The target was a cupin domain-containing protein from Pseudomonadota, with this sequence: MSEPASTGSTSAPSAAASRTPGAKRAGPGEHLFELATVNHMLGGPDYSSANGSCVEGDRMIVALMRMPVGTGAEPHSHPNEQWIYLLEGACRATIAGKQLEAKAGSLLYIPADAVHAIKVTSDHDVVFFTVKDASHNLFGIKA

The starting binder was an antibody Fv: VH: EVQLQQSGPELVQPGASVKISCKTSGYTFTDSPMHWVKQSHGKSLEWIGGIKVRSDETSYKQSFKDKATLTVDKSSSTAYMELNSLTSEDSAVYYCATLAFDYWGQGTLVTVSA VL: DILLTQSPAILSVSPGERVSFSCRASQSIRQFVHWFQQRINGSPRLLIEYATIRLSGIPSRFSGSGSGTDFTLTINSVESEDIADYYCQQDKSPRQTFGSGTKLEIK

Here is the predicted structure of the unmutated complex.
Amino acid sequence: MSEPASTGSTSAPSAAASRTPGAKRAGPGEHLFELATVNHMLGGPDYSSANGSCVEGDRMIVALMRMPVGTGAEPHSHPNEQWIYLLEGACRATIAGKQLEAKAGSLLYIPADAVHAIKVTSDHDVVFFTVKDASHNLFGIKA
Amino acid sequence: EVQLQQSGPELVQPGASVKISCKTSGYTFTDSPMHWVKQSHGKSLEWIGGIKVRSDETSYKQSFKDKATLTVDKSSSTAYMELNSLTSEDSAVYYCATLAFDYWGQGTLVTVSA
Amino acid sequence: DILLTQSPAILSVSPGERVSFSCRASQSIRQFVHWFQQRINGSPRLLIEYATIRLSGIPSRFSGSGSGTDFTLTINSVESEDIADYYCQQDKSPRQTFGSGTKLEIK
């Protein structure tokens, strides 16, 4: 759309639009989200197989994502700091030139602007919960 | 340390079958699929197929669907490939590989004597 | 199946020279290309993943580049231990394929 949402509009005066196309913006009075039904979107359309749900607050972006077997995320970066908690599966993560093996229960830390990639190594999908600061939208920049 | 140790060389007659083993250690066997790769003398690497260790689900290159059978034994952390109805065209080195091809076995030479 | 064409079949260079290996895909595979080294009597060794990411323990003289259909592996100063066959591989498709390989020889 040609115009960003303005404050004071009668259609949505108290809520800002999401930074990420397709993400749910947490509005006033909204404190519980059912991620299975809130939305469904790609986590990085140009570089990643990750797909799932995304909700944005004022300062944080959270997502629950699935990466299918045999897929992953090509090398990319973003201004956001990012944490990735694996719920299911296993992967090889390359972060700032360091190769790491992660599995269910692992927590990955991705510094701002660090180039990173993910390759699913398990014989079942990776499912992860991720948090980014809101200095940028959810999508990264292909490297 | 991740290790994939394959069974030793095989010298076999045409029409026979052979079963190659790939014993693993140093990682959780059910965490990654096992792939098998053929390399004929003087030729490139050729993917045969893979097996999902947790589910036993297999996938094969079309040309190997009637040639190769992939199985696993979870209790011994060992993957197997059986090649049937051997001909001289099956003479090759066969590799197992896992963790997205980061780790490979040492190879098993199969020689089918005419 | 996605065909990977490697050229040339043989590269013959002097120690210390820069050398580049070419891999071309029959259709776009974005960055789903991986490079392997195989020394004589050895197993393949993964060098580069996703076209550009050097694996742990791989010397810094190795680098990779490319996206889409054209990919390059470069050794910026060849050493005698680099005598080997080099293969590209794609896994964009579930039916994975390898290139025909390039043999590196040292004069």

The site joined strands to neighbouring loops. The strands carried the basic R92 and K119, the acidic E101, and the uncharged T94, Q99, A117 and I118. The loops supplied P45 to S48, V69 to P75, T121 to H124, K142 and A143, with acidic side chains at D46, E74 and D123.

Binder residues carry the prefix H: or L: for the heavy or light chain, and target residues have none. Numbering is sequential along each chain. A script chose the edits and made each mutant from the template, the best design up to that point. All structures and outcomes here were computed, and none was measured in an experiment.

## Mutant 1: L:F32Y + L:I53W

These edits added a hydroxyl to a ring in CDR-L1 and put a bulky indole in CDR-L2. The starting design could not be placed reliably on the target, so neither old residue had known partners. The mutant ranked worse and was dropped. Its own placement was also uncertain, and the loss could not be assigned to either edit.

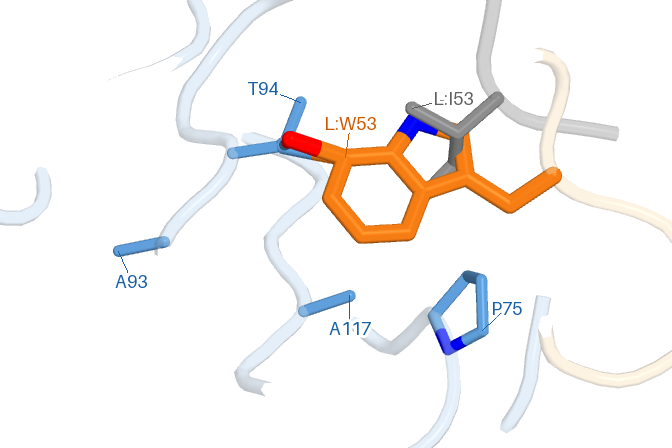
L:I53W is shown with the old side chain in gray, the new one in orange, and target residues P75, A93, T94 and A117 in blue. Only one of the repeated predictions is pictured each time, with dashes for its possible hydrogen bonds; the discussion ignores those that don't recur across predictions.

## Mutant 2: L:Y50R + L:S56Q

In CDR-L2, an aromatic ring gave way to a flexible cation and a small hydroxyl side chain to a longer amide. What the old residues touched was unknown. The pair was predicted to impair binding and was not kept. No dependable complex emerged to show why.

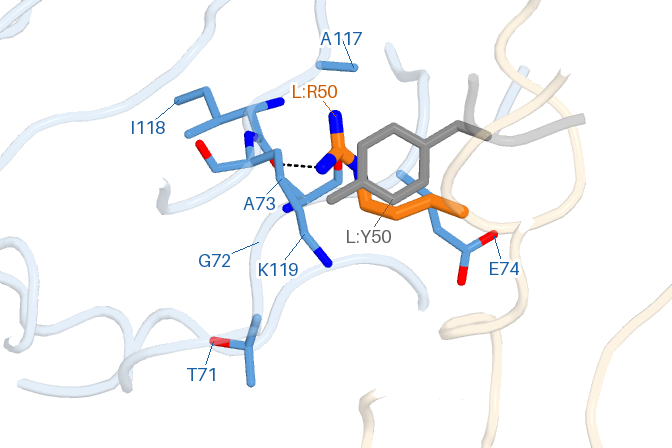
L:Y50R is shown with target residues T71 to E74 and A117 to K119.

## Mutant 3: L:S56Q

The serine edit was next made alone, again with no defined contacts to start from. Computed binding went down, and the template stayed. Glutamine was therefore unfavorable by itself, for no visible structural reason, which left the separate effect of L:Y50R unresolved.

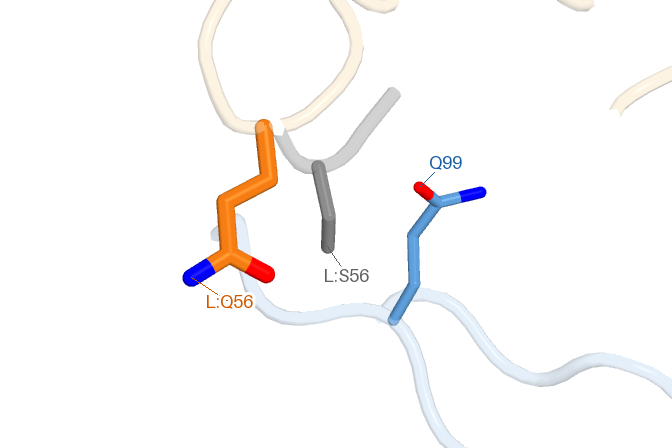
L:S56Q is shown with target residue Q99.

## Mutant 4: L:R30V

A short, branched hydrocarbon replaced an arginine in CDR-L1 whose partners were undetermined. The edit was expected to hurt binding and was discarded. The loss of charge or reach may have mattered, although the mutant had no trustworthy geometry to support that inference.

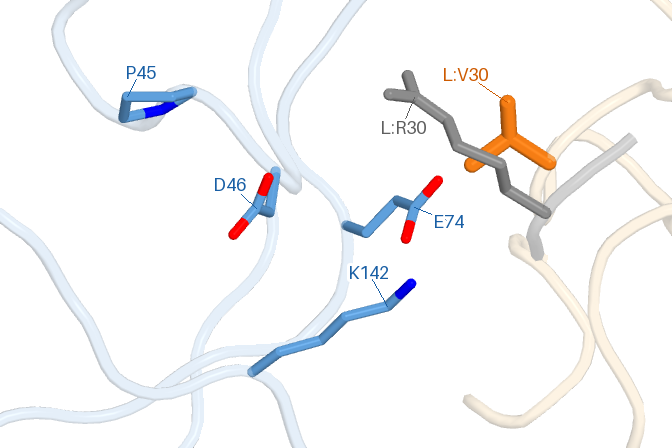
L:R30V is shown with target residues P45, D46, E74 and K142.

## Mutant 5: L:Q31E

The neighbouring glutamine, also without assigned contacts, became an acid of nearly the same shape. This mutant ranked worse, so glutamine remained. The similar shapes suggested that negative charge was the cause, but the complex was too uncertain to identify a repelling partner.

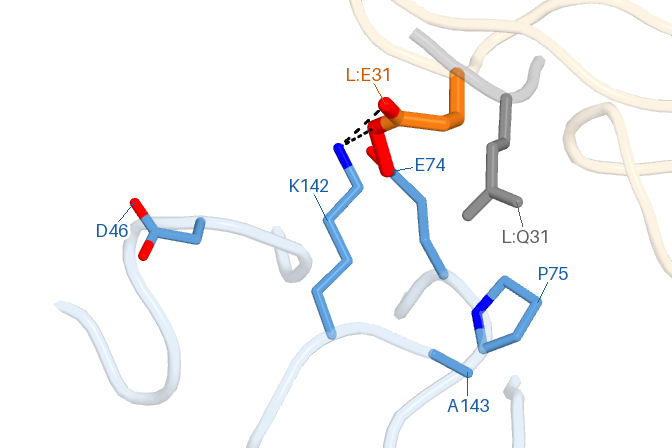
L:Q31E is shown with target residues D46, E74, P75, K142 and A143.

## Mutant 6: L:R30H

L:R30, still unplaced against the target, was changed to histidine. Predicted binding fell, and arginine was retained. No new contacts could be read. Histidine is polar but shorter than arginine and mostly neutral, so this result and the valine result both hinted at a need for a long, positive side chain.

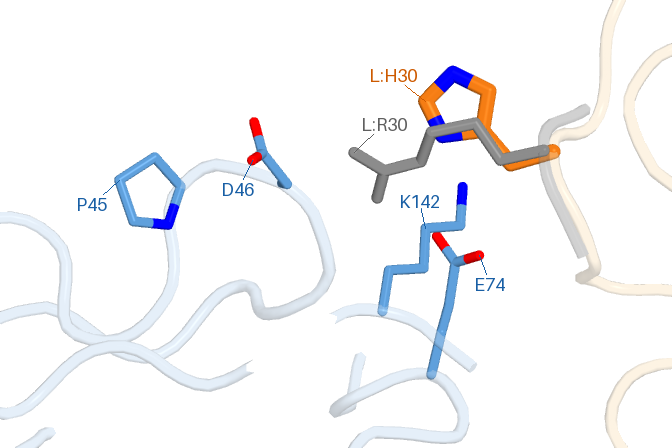
L:R30H is shown with target residues P45, D46, E74 and K142.

## Mutant 7: H:P33D

Aspartate replaced a CDR-H1 proline with no established partners. The edit was predicted to impair binding and was left behind. It both freed the backbone and added a charge, and without a reliable complex neither change could be singled out.

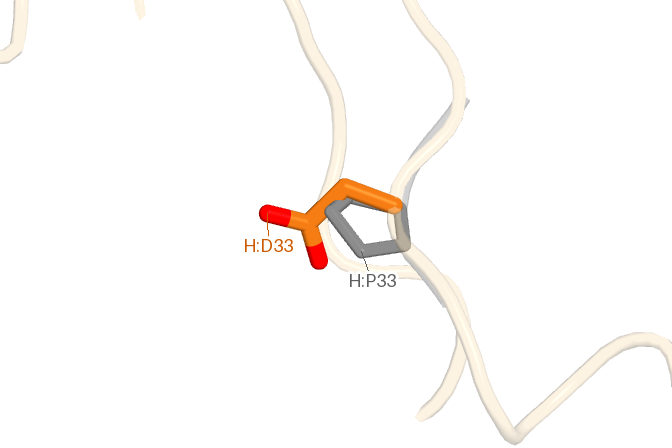
H:P33D is shown with the old binder laid onto the new pose and no target residue near enough to draw.

## Mutant 8: H:D31S

In the same loop, an aspartate of unknown contacts became a neutral serine. Computed binding was essentially unchanged, and the starting design remained the template. The binder's position was still unresolved, but this charge seemed to matter little.

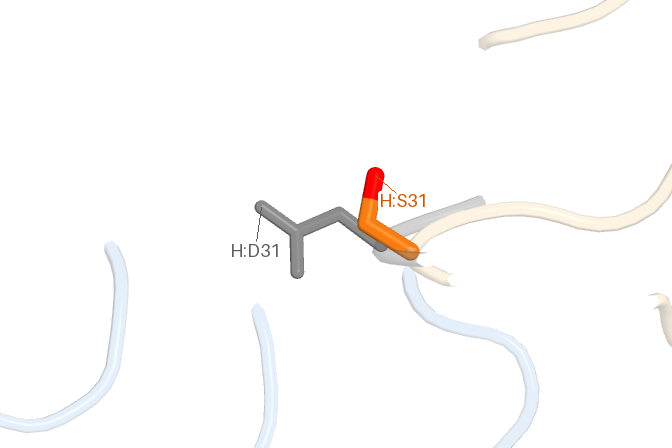
H:D31S is shown with no target residue close enough to draw.

## Mutant 9: H:D102L

This edit exchanged an aspartate in CDR-H3, likewise without defined partners, for a hydrophobic leucine. The mutant was predicted to bind far better and became the template.

The binder now had a credible position on the target, with H:L102 resting against R92. An acid might seem the natural partner for arginine, but arginine also offers methylene groups and a flat face for packing. Leucine may have used that surface while avoiding the cost of stripping water from a carboxylate. Since the whole interface became defined at once, this contact may not have explained the entire gain.

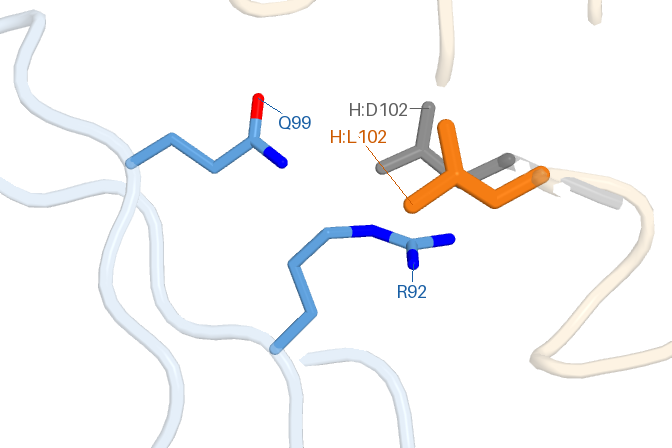
H:D102L is shown with target residues R92 and Q99.

## Mutant 10: H:L99R + L:L55M

H:L99 in CDR-H3 had hydrogen-bonded to R92 through its backbone, while L:L55 in CDR-L2 only grazed R92 and Q99. Computed binding went up, and both edits were carried forward.

H:R99 kept the backbone bond and added a salt bridge to E101. L:M55 settled against R92 and Q99, and elsewhere L:H34 gained a hydrogen bond to K119. Both the new charge pair and the closer fit of a flexible methionine were plausible causes, but neither edit was tested alone.

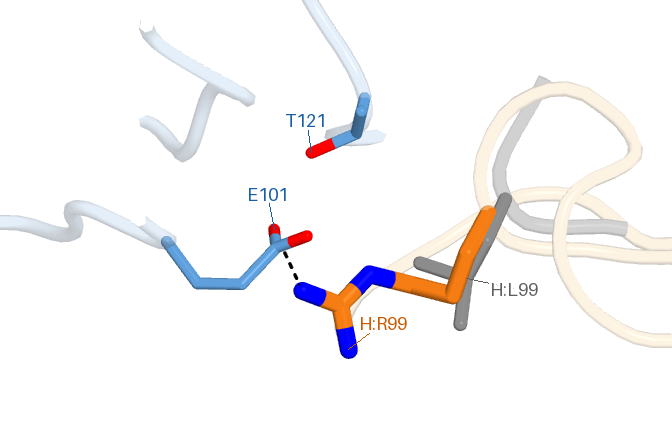
H:L99R is shown with target residues E101 and T121.

## Mutant 11: L:R30E

In the template, L:R30 lay against E74 and formed a salt bridge with it, but also sat near the positive K142. Reversing its charge gave a mutant that ranked far worse and was rejected.

L:E30 put a negative charge beside E74, and L:Y50 lost its contact with A73. Turning attraction into repulsion probably outweighed any relief near K142. This reading also fitted valine and histidine, neither of which supplied a dependable positive charge.

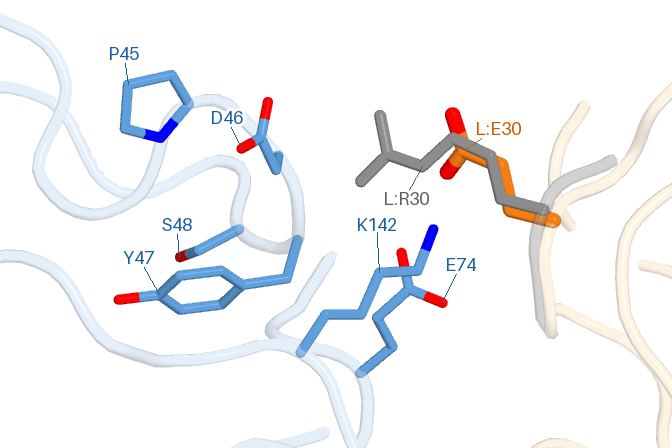
L:R30E is shown with target residues P45 to S48, E74 and K142.

## Mutant 12: L:F32N

The ring of L:F32 in CDR-L1 had leaned on E74. Replacing it with a small amide was predicted to improve binding, and the mutant became the template.

L:N32 hydrogen-bonded to E74, while L:R30 gained packing with D46 and a hydrogen bond to its backbone. In exchange, L:Q31 lost contact with K142, L:Y50 stopped packing against I118, and the bond from L:H34 to K119 disappeared. A hydrogen-bond donor likely suited the carboxylate better than a phenyl ring did, and its smaller size may have let the loop settle differently.

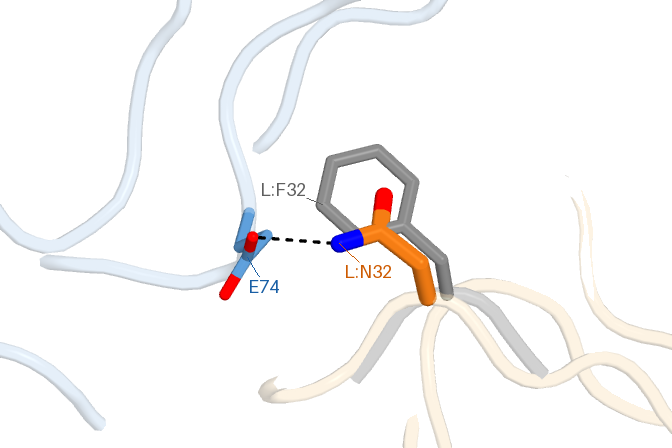
L:F32N is shown with target residue E74.

## Mutant 13: L:Q31M + L:T52I

L:Q31 touched E74 and hydrogen-bonded to it through the binder backbone, and L:T52 in CDR-L2 just brushed P75. With both made hydrophobic, the mutant ranked about the same and was not adopted.

L:M31 preserved the E74 contacts, and both new side chains packed against P75. The added contact brought no evident benefit, perhaps because it only offset the loss of well-solvated polar groups.

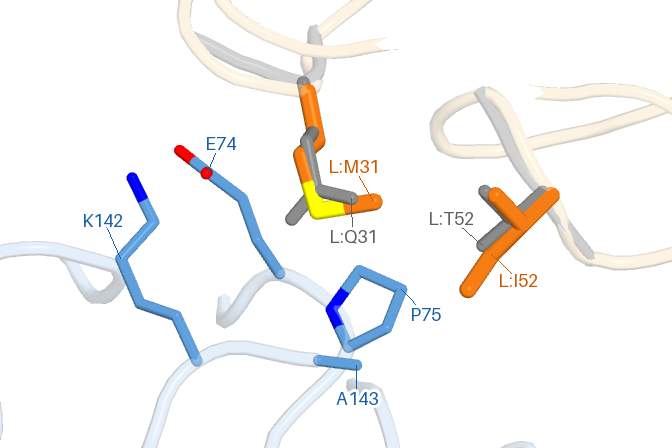
L:Q31M + L:T52I is shown with target residues E74, P75, K142 and A143.

## Mutant 14: H:K52L + L:Q31M

The methionine edit beside E74 was paired with a change to H:K52 in CDR-H2, which had lain against V69 and D123. Predicted binding held roughly level, so the template was kept.

The shorter H:L52 made only glancing contact with those partners, whereas L:M31 retained its E74 contacts and reached P75 and K142. Elsewhere H:P33 met S122, and H:R54 lost a hydrogen bond to H124. Gains and losses may have cancelled, or each may have been small.

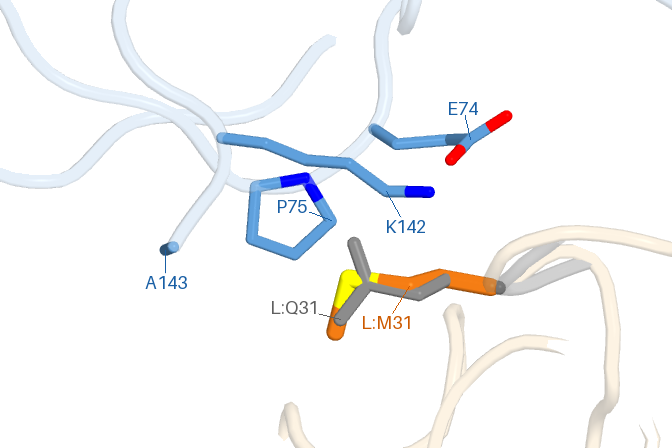
L:Q31M is shown with target residues E74, P75, K142 and A143.

## The resulting design

The best design was mutant 12, which carried H:L99R + H:D102L + L:F32N + L:L55M. It had a confidently modelled interface and was predicted to bind far better than the start.

Its sequence was: VH: EVQLQQSGPELVQPGASVKISCKTSGYTFTDSPMHWVKQSHGKSLEWIGGIKVRSDETSYKQSFKDKATLTVDKSSSTAYMELNSLTSEDSAVYYCATRAFLYWGQGTLVTVSA VL: DILLTQSPAILSVSPGERVSFSCRASQSIRQNVHWFQQRINGSPRLLIEYATIRMSGIPSRFSGSGSGTDFTLTINSVESEDIADYYCQQDKSPRQTFGSGTKLEIK

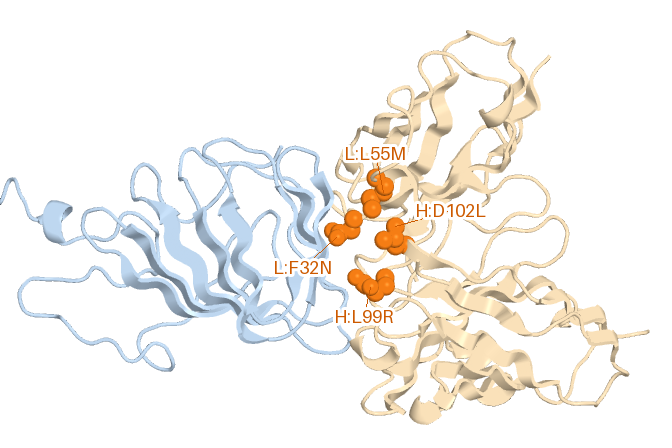
The whole final complex is shown with the target in pale blue, the binder in pale orange, and side chains that differ from the start as orange spheres.

On the target's strands, the predictions favored nonpolar packing flanked by complementary charges. The clearest preference was for leucine over aspartate at H:102, against R92. Arginine at H:99, facing E101, and methionine at L:55, against R92 and Q99, were favored as a pair. The unedited L:E49 and L:D91 formed modelled salt bridges to R92 and K119, respectively.

At the acidic loops, the predictions favored cations and hydrogen-bond donors, notably arginine at L:30 and asparagine at L:32 around E74. The untested H:R54 played a similar role at D123, while L:Y50 spanned loop and strand from A73 to K119.

The changes to avoid were removal of the charge at L:30 and, above all, its reversal. In the starting design, the predictions also disfavored acids at L:31 and H:33 and glutamine at L:56. Extra hydrophobic contact around P75 offered no computed advantage in the combinations tried.